The target was a Tyr recombinase domain-containing protein from Bacteroidota, with this sequence: MRQRIIRCNPFEHARYEEKEKKIRFLQKSDVAKLMSMTMNDREAEQARLIFIFSCFTGLAIADMETLQYGHIQTTADGRKYIRKERQKTKVEFIVPLHQIAEAIILHCREEQDENEEQQMLKEKGEPLIFPRECSRNVIDSRLSIVGRACGIKERLSFHMARHTFGTMTLNAGIPIESIAKMMGHASISST

The starting design was a 65-residue minibinder: MVIDPDGLTAESRQMLVQLSEAQENMSGGDPAVSAFAARFMDHIRARARERRRRHRSLFGRFFRR

Folding the sequences together gives this model.
Amino acid sequence: MRQRIIRCNPFEHARYEEKEKKIRFLQKSDVAKLMSMTMNDREAEQARLIFIFSCFTGLAIADMETLQYGHIQTTADGRKYIRKERQKTKVEFIVPLHQIAEAIILHCREEQDENEEQQMLKEKGEPLIFPRECSRNVIDSRLSIVGRACGIKERLSFHMARHTFGTMTLNAGIPIESIAKMMGHASISST
Amino acid sequence: MVIDPDGLTAESRQMLVQLSEAQENMSGGDPAVSAFAARFMDHIRARARERRRRHRSLFGRFFRR
């Protein structure tokens, strides 16, 4: 049997304690602004895509930095999903692959296909979808530039992307307990 | 415990189906989502076609699409 989000039931209690009105998330219209823009600067464009990816998958930046193509799996009936252990909690999460997230993955693969050495060396070890090319501080700085370029009034952070995912998914009718269970939010539950 | 051939429990598979359908409803019919996906897919397909043309034949330069 595989362990998932069944470590304990503190999700319900942590939900009450962590629901501060200071939790920030983007409106659907702001997500649309991000999706409609393209940045000329390479690092800013990557920050934009990683942020959008997190909005549609709920993965934290640490989990996106270690995400491999092998973590993209397919059910017997053809549905694609992400299956990976969270870096911070070791709890496995399973997230369906939204068409936006899939489009971003395909884009990354096309950008990487012309690197034949990388493909040969990493074929068995599965390359990273978002290989780290700069420090986390640089990525955060570029994300701030993206937000201003898109006319978004709030300063963007990668924490906002996960909260935006949760809000959009909740608004689509999924109970917050199911969202937390699916995403391996044991660290949120324990706080 | 029963694990299906894809390594998922029945509970996990049911949860994936529910979430997939909710995500489609969340962004289904949203023009921004459709435009984003279409733009990336068109760009990706164009790059793949150009790469295949260069790889396949030098004489293909004269036939060009």

The binder laid two helices along an extended site. Its opening loop and first helix crossed the target's strands around Tyr81 and Ile94, reaching Pro96, Ile174 and Met182. Its second helix covered a hydrophobic patch around the target's Met35, Ile52 and Ile100, and ran on toward Glu110 and Glu111. Every structure, and every verdict on binding, came from computation rather than measurement.

The first step, F36W in the second helix, was predicted to leave binding about the same. The binder's Phe36 had packed against target Met35, Ile52, Ile100 and Ile104. The larger tryptophan kept only Met35, but the binder shifted and found contacts elsewhere, perhaps offsetting the loss. We kept the starting design.

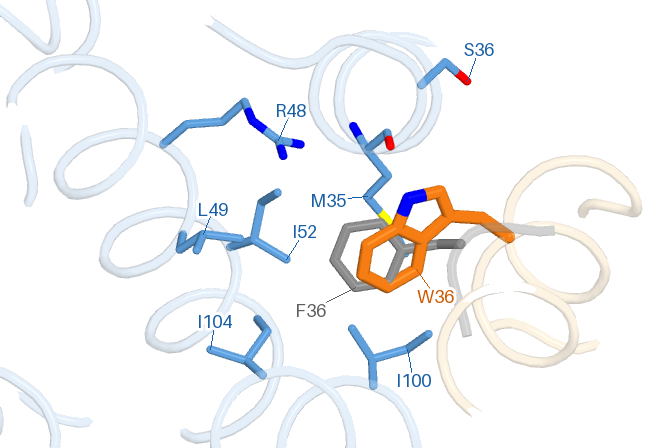
F36W near target Met35, Ile52, Ile100 and Ile104, with the old side chain gray, the new one orange and target residues blue. Dashes in these pictures mark polar contacts in a single prediction; the description keeps to bonds found in a majority of the models.

Next came E11K with Q18R, a first-helix pair expected neither to help nor to hurt. Reversing the charge at position 11 removed a salt bridge to target Lys181, while the long Arg18 reached target Pro175. These effects may have cancelled, or both been small. Neither mutation was retained.

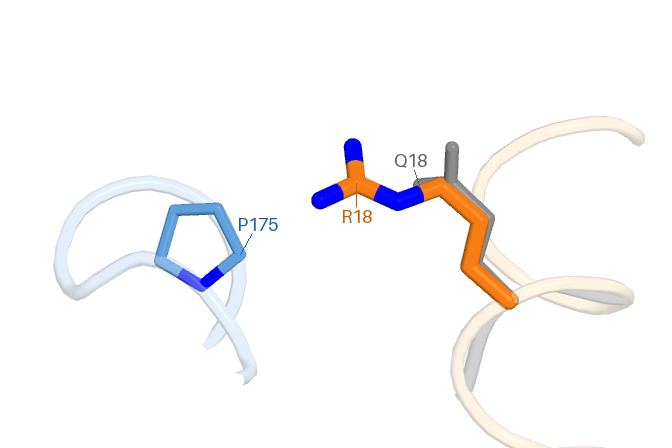
Q18R beside target Pro175.

V33F, early in the second helix, was predicted to stabilize the complex. Valine had touched target Met35, Gln99 and Ile100. In a shifted pose, phenylalanine lay against the target's Lys28, Val31, Ala32, Met35 and Phe56. The ring probably covered this largely nonpolar surface as a small side chain could not. This design became the current lead.

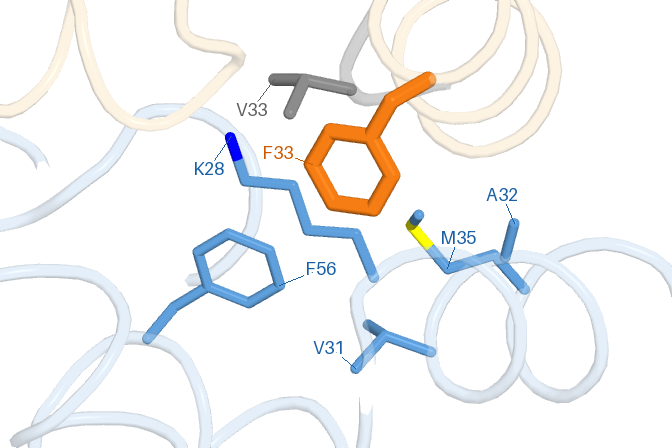
V33F among target Lys28, Val31, Met35 and Phe56, with the old binder laid onto the new pose.

Farther down that helix, R47Y was expected to hurt. Arginine had formed a salt bridge with target Glu45 and a hydrogen bond with His107, despite the target's like-charged Arg48 nearby. Tyrosine still leaned on His107 and hydrogen-bonded to Glu111, but a neutral ring apparently could not replace the charge pairing. Arg47 stayed.

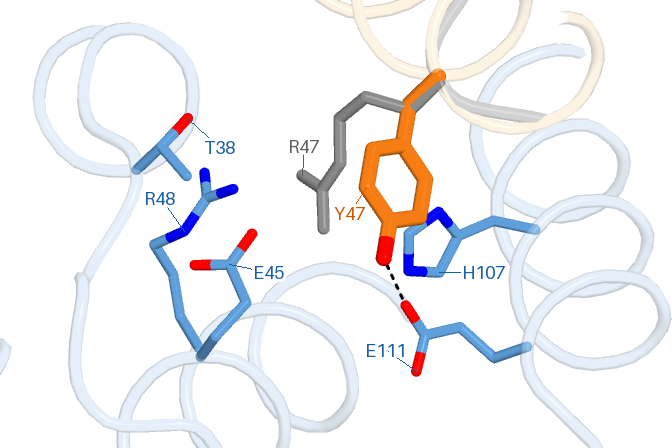
R47Y near target Glu45, Arg48, His107 and Glu111.

We then came to L16F and I44L, one in each helix, which together were predicted to stabilize the complex. Phe16 kept leucine's target partners, Tyr81, Ile94 and Pro96, offering them a broader, flatter face. Leu44 stayed on target Ala103, Ile104 and His107 but lost Leu49. Closer fit may have explained the gain, though neither mutation could be credited alone. Both were carried forward.

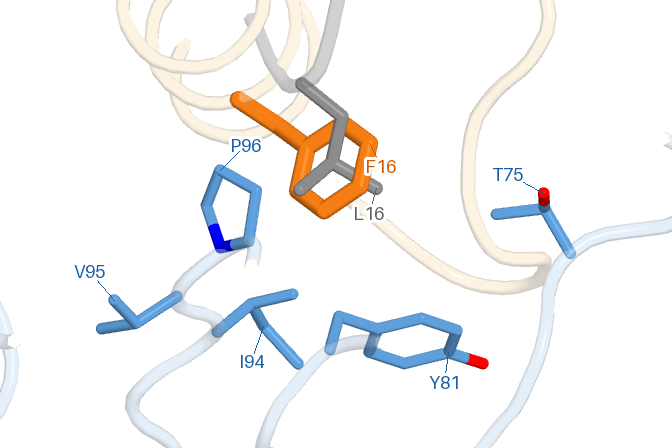
L16F against target Tyr81, Ile94 and Pro96.

With F36A, the mutation was expected to help, and it joined the current lead. Since the arrival of Phe33, the binder's Phe36 had been touching only target Ala32, a contact alanine could also make. Removing an underused ring may have let the binder settle. Far away, its Asp6 regained contact with target Thr75 and a hydrogen bond to the Ala76 backbone.

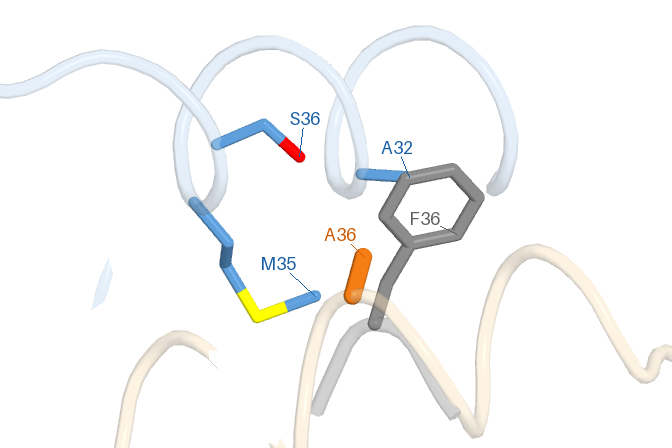
F36A beside target Ala32, Met35 and Ser36.

The next step combined N25R and R51A, and the prediction was a more stable complex. Late in the first helix, asparagine had only grazed target Ala172, whereas arginine lay against it and hydrogen-bonded to its backbone. In the second helix, Ala51 gave up a salt bridge to target Glu114 but sat against Glu110 and Glu111, while the binder's Ala48 and Arg52 gained contacts. A new anchor or a closer helix could have been responsible. Both mutations entered the current lead.

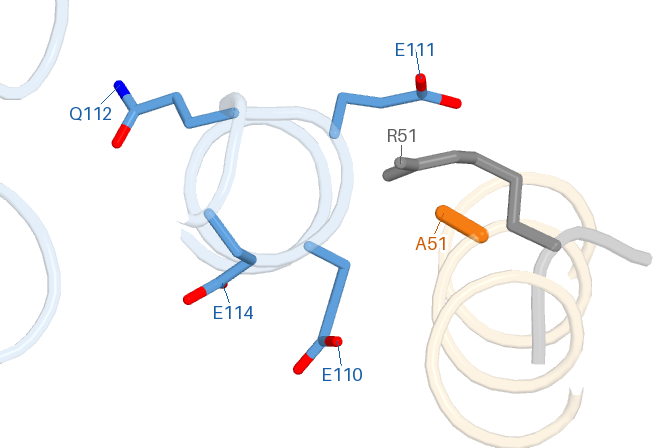
R51A near target Glu110, Glu111 and Glu114.

M26I together with M41V was predicted to destabilize the complex. Near the end of the first helix, Met26 had reached target Phe56 and Thr169. Isoleucine kept the backbone hydrogen bond to target Lys28 but packed on His98 and Met168 instead. In the second helix, Val41 preserved methionine's contacts with target Gln99, Ile100 and Ala103. The visible change was thus mainly at position 26, though that did not settle the cause. We dropped both.

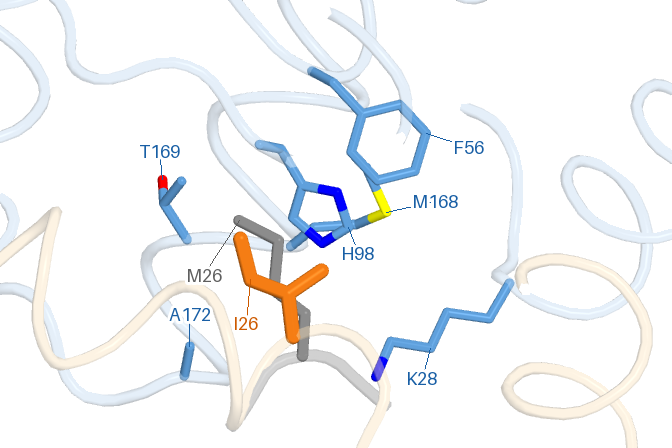
M26I among target Phe56, His98, Met168 and Thr169.

Pairing M26I with H55R was also expected to hurt. Histidine, late in the second helix, had rested on target Glu114, and arginine added salt bridges to Glu110 and Glu116, seemingly a good match for this acidic stretch. Ile26 held target Phe56 but lost Thr169, and the binder's Asp6 let go of target Thr75 and Ala76. The new charge pairs evidently did not suffice, and the current lead stood.

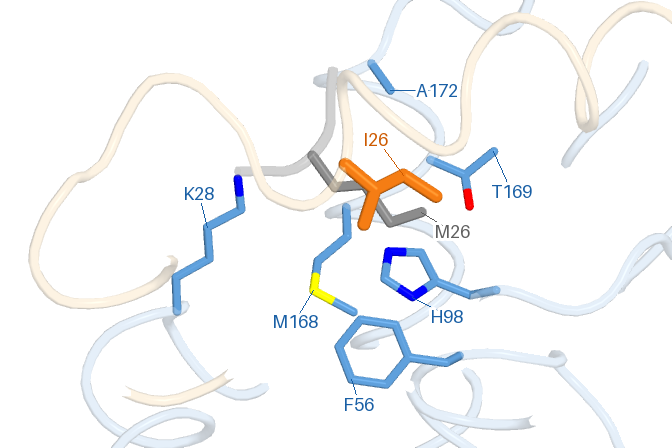
M26I near target Lys28, Phe56, Met168 and Thr169.

For L19Q with M26I, the prediction was a destabilized complex. Midway along the first helix, Leu19 had nestled among target Val95, Pro96, Phe165 and Met182. Glutamine kept only Pro96 and Met182, and its polar amide plausibly suited that greasy pocket poorly. Ile26 also lost target Phe56 and Thr169, so the cost could not be apportioned. Neither was kept.

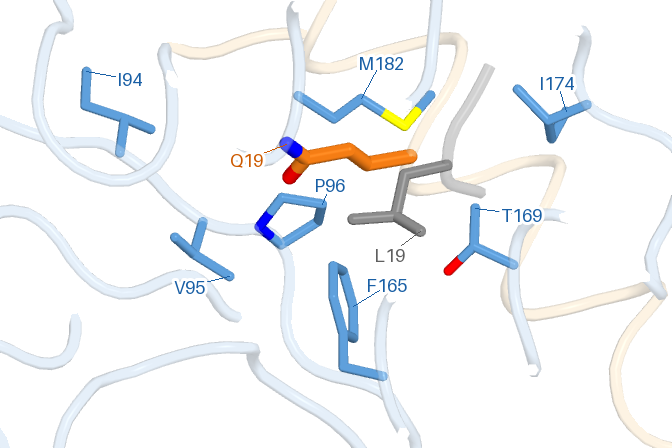
L19Q among target Val95, Pro96, Phe165 and Met182.

On its own, M26I was predicted to destabilize the complex. Isoleucine touched target Phe56, Met168 and Ala172 but again missed Thr169, and the binder's Asp6 lost its hold on target Thr75 and Ala76. A shorter, branched side chain probably could not follow methionine's flexible path. This mutation alone might therefore have accounted for the preceding paired results. Met26 remained.

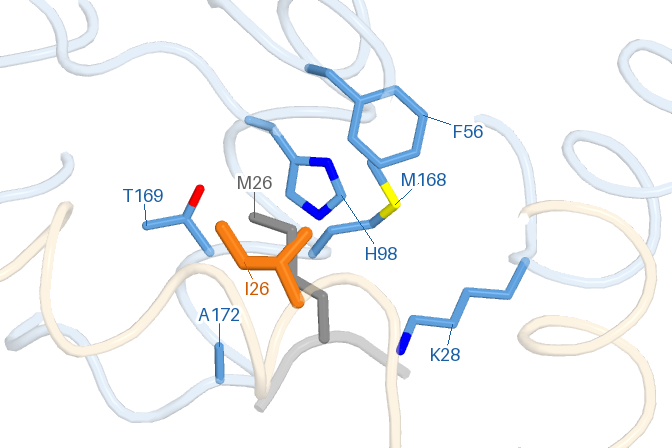
M26I beside target Phe56, Met168, Thr169 and Ala172.

S12Q with M26I was expected to leave binding roughly unchanged. Early in the first helix, serine had scarcely reached target Ile94, while the longer glutamine packed against it. Ile26 lay on target Met168 and Ala172, away from Phe56 and Thr169. Since M26I alone had been predicted to hurt, Gln12 seemed to compensate, though it was never tried by itself. The current lead was unchanged.

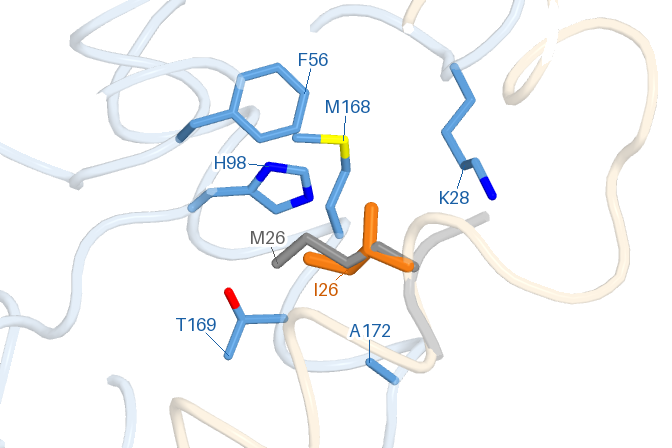
M26I with target Phe56, Met168, Thr169 and Ala172.

Then came L8F with F33P, which together were expected to hurt. In the opening loop, Phe8 kept leucine's contact with target Ile94 and added Tyr81. Pro33 retained only target Lys28, abandoning Val31, Met35 and Phe56. Losing the aromatic ring was the likelier cause, although the mutations were not separated. Both were set aside.

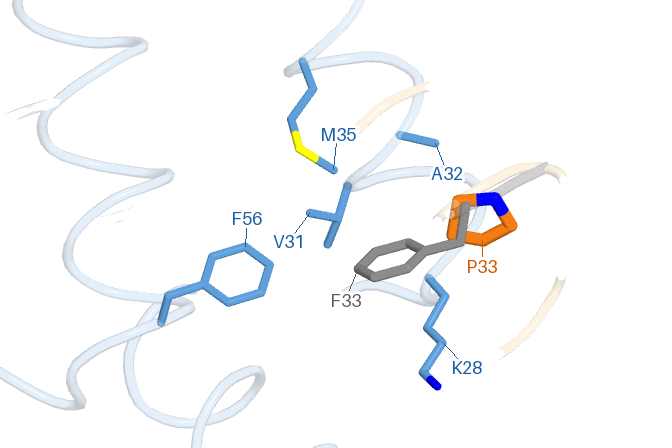
F33P near target Lys28, Val31, Met35 and Phe56.

L8Y and A22V were predicted to destabilize the complex severely. Unlike leucine on target Ile94, Tyr8 found no steady partner, and the neighboring Asp6 lost target Thr75, Ala76 and Arg83. In the first helix, Val22 kept alanine's contact with target Ile174 and added Ala172. A dislodged loop or crowding by valine could each have contributed, and we kept neither mutation.

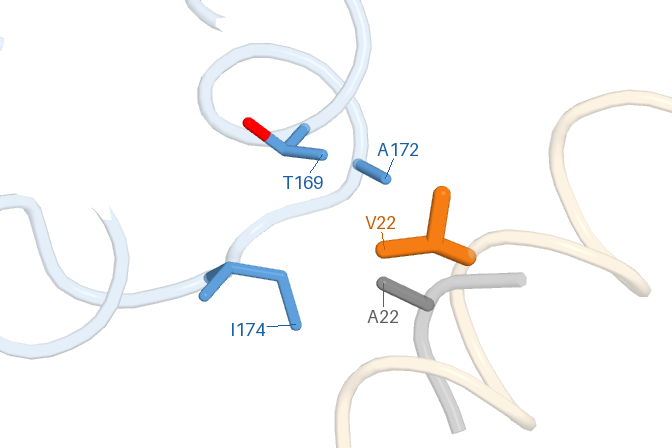
A22V beside target Thr169, Ala172 and Ile174.

S27T, where the first helix ended, was expected to make little difference. Serine had merely brushed target Lys28, and threonine made only glancing contact with Phe56, His98 and Ile100. The extra methyl group apparently found little to grip, so Ser27 stayed.

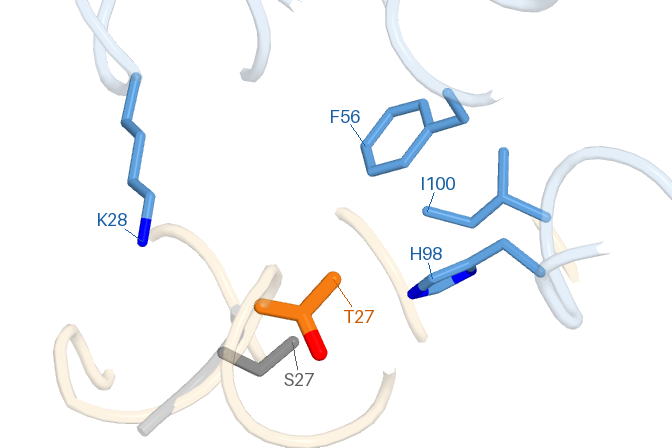
S27T near target Lys28, Phe56, His98 and Ile100.

The best design overall carried L16F, N25R, V33F, F36A, I44L and R51A. It was predicted to form a far more stable complex than the starting design, with a confidently modelled interface. Its sequence was: MVIDPDGLTAESRQMFVQLSEAQERMSGGDPAFSAAAARFMDHLRARAREARRRHRSLFGRFFRR

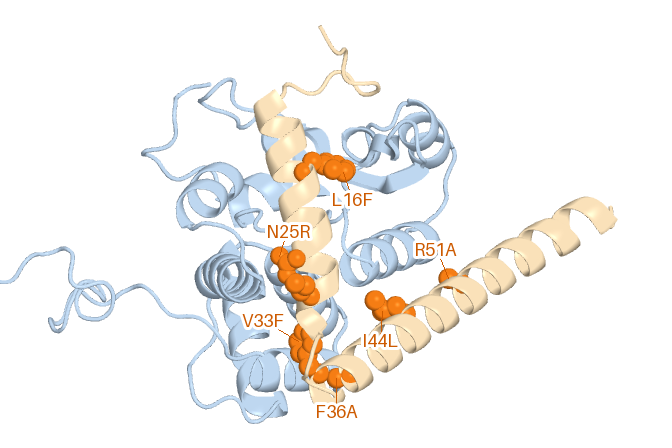
The final complex, with the target pale blue, the binder pale orange and side chains that differ from the start as orange spheres.

So what did this target want? The predictions favored a hydrophobic core along both binder helices. In the first, that meant Phe16 over target Tyr81 and Pro96, Leu19 against Phe165 and Met182, and flexible Met26 reaching Phe56 and Thr169. In the second, it meant an aromatic ring at 33 against target Val31, Met35 and Phe56, with little bulk at 36 once that ring was present. The binder's Phe40, never mutated, then covered target Ile52 and Ile100, with Met41 and Leu44 beside it on Ala103.

Around that core, the predictions favored Arg47 paired with target Glu45 and, as a joint change, Arg25 on the target's Ala172 backbone with a small residue at 51. Designs expected to bind less well often lost the hold of the binder's Asp6 on target Ala76. The choices to avoid were tyrosine at 47 and isoleucine alone at 26. Judged only in pairs, proline at 33, glutamine at 19 and especially Tyr8 with Val22 also looked unfavorable.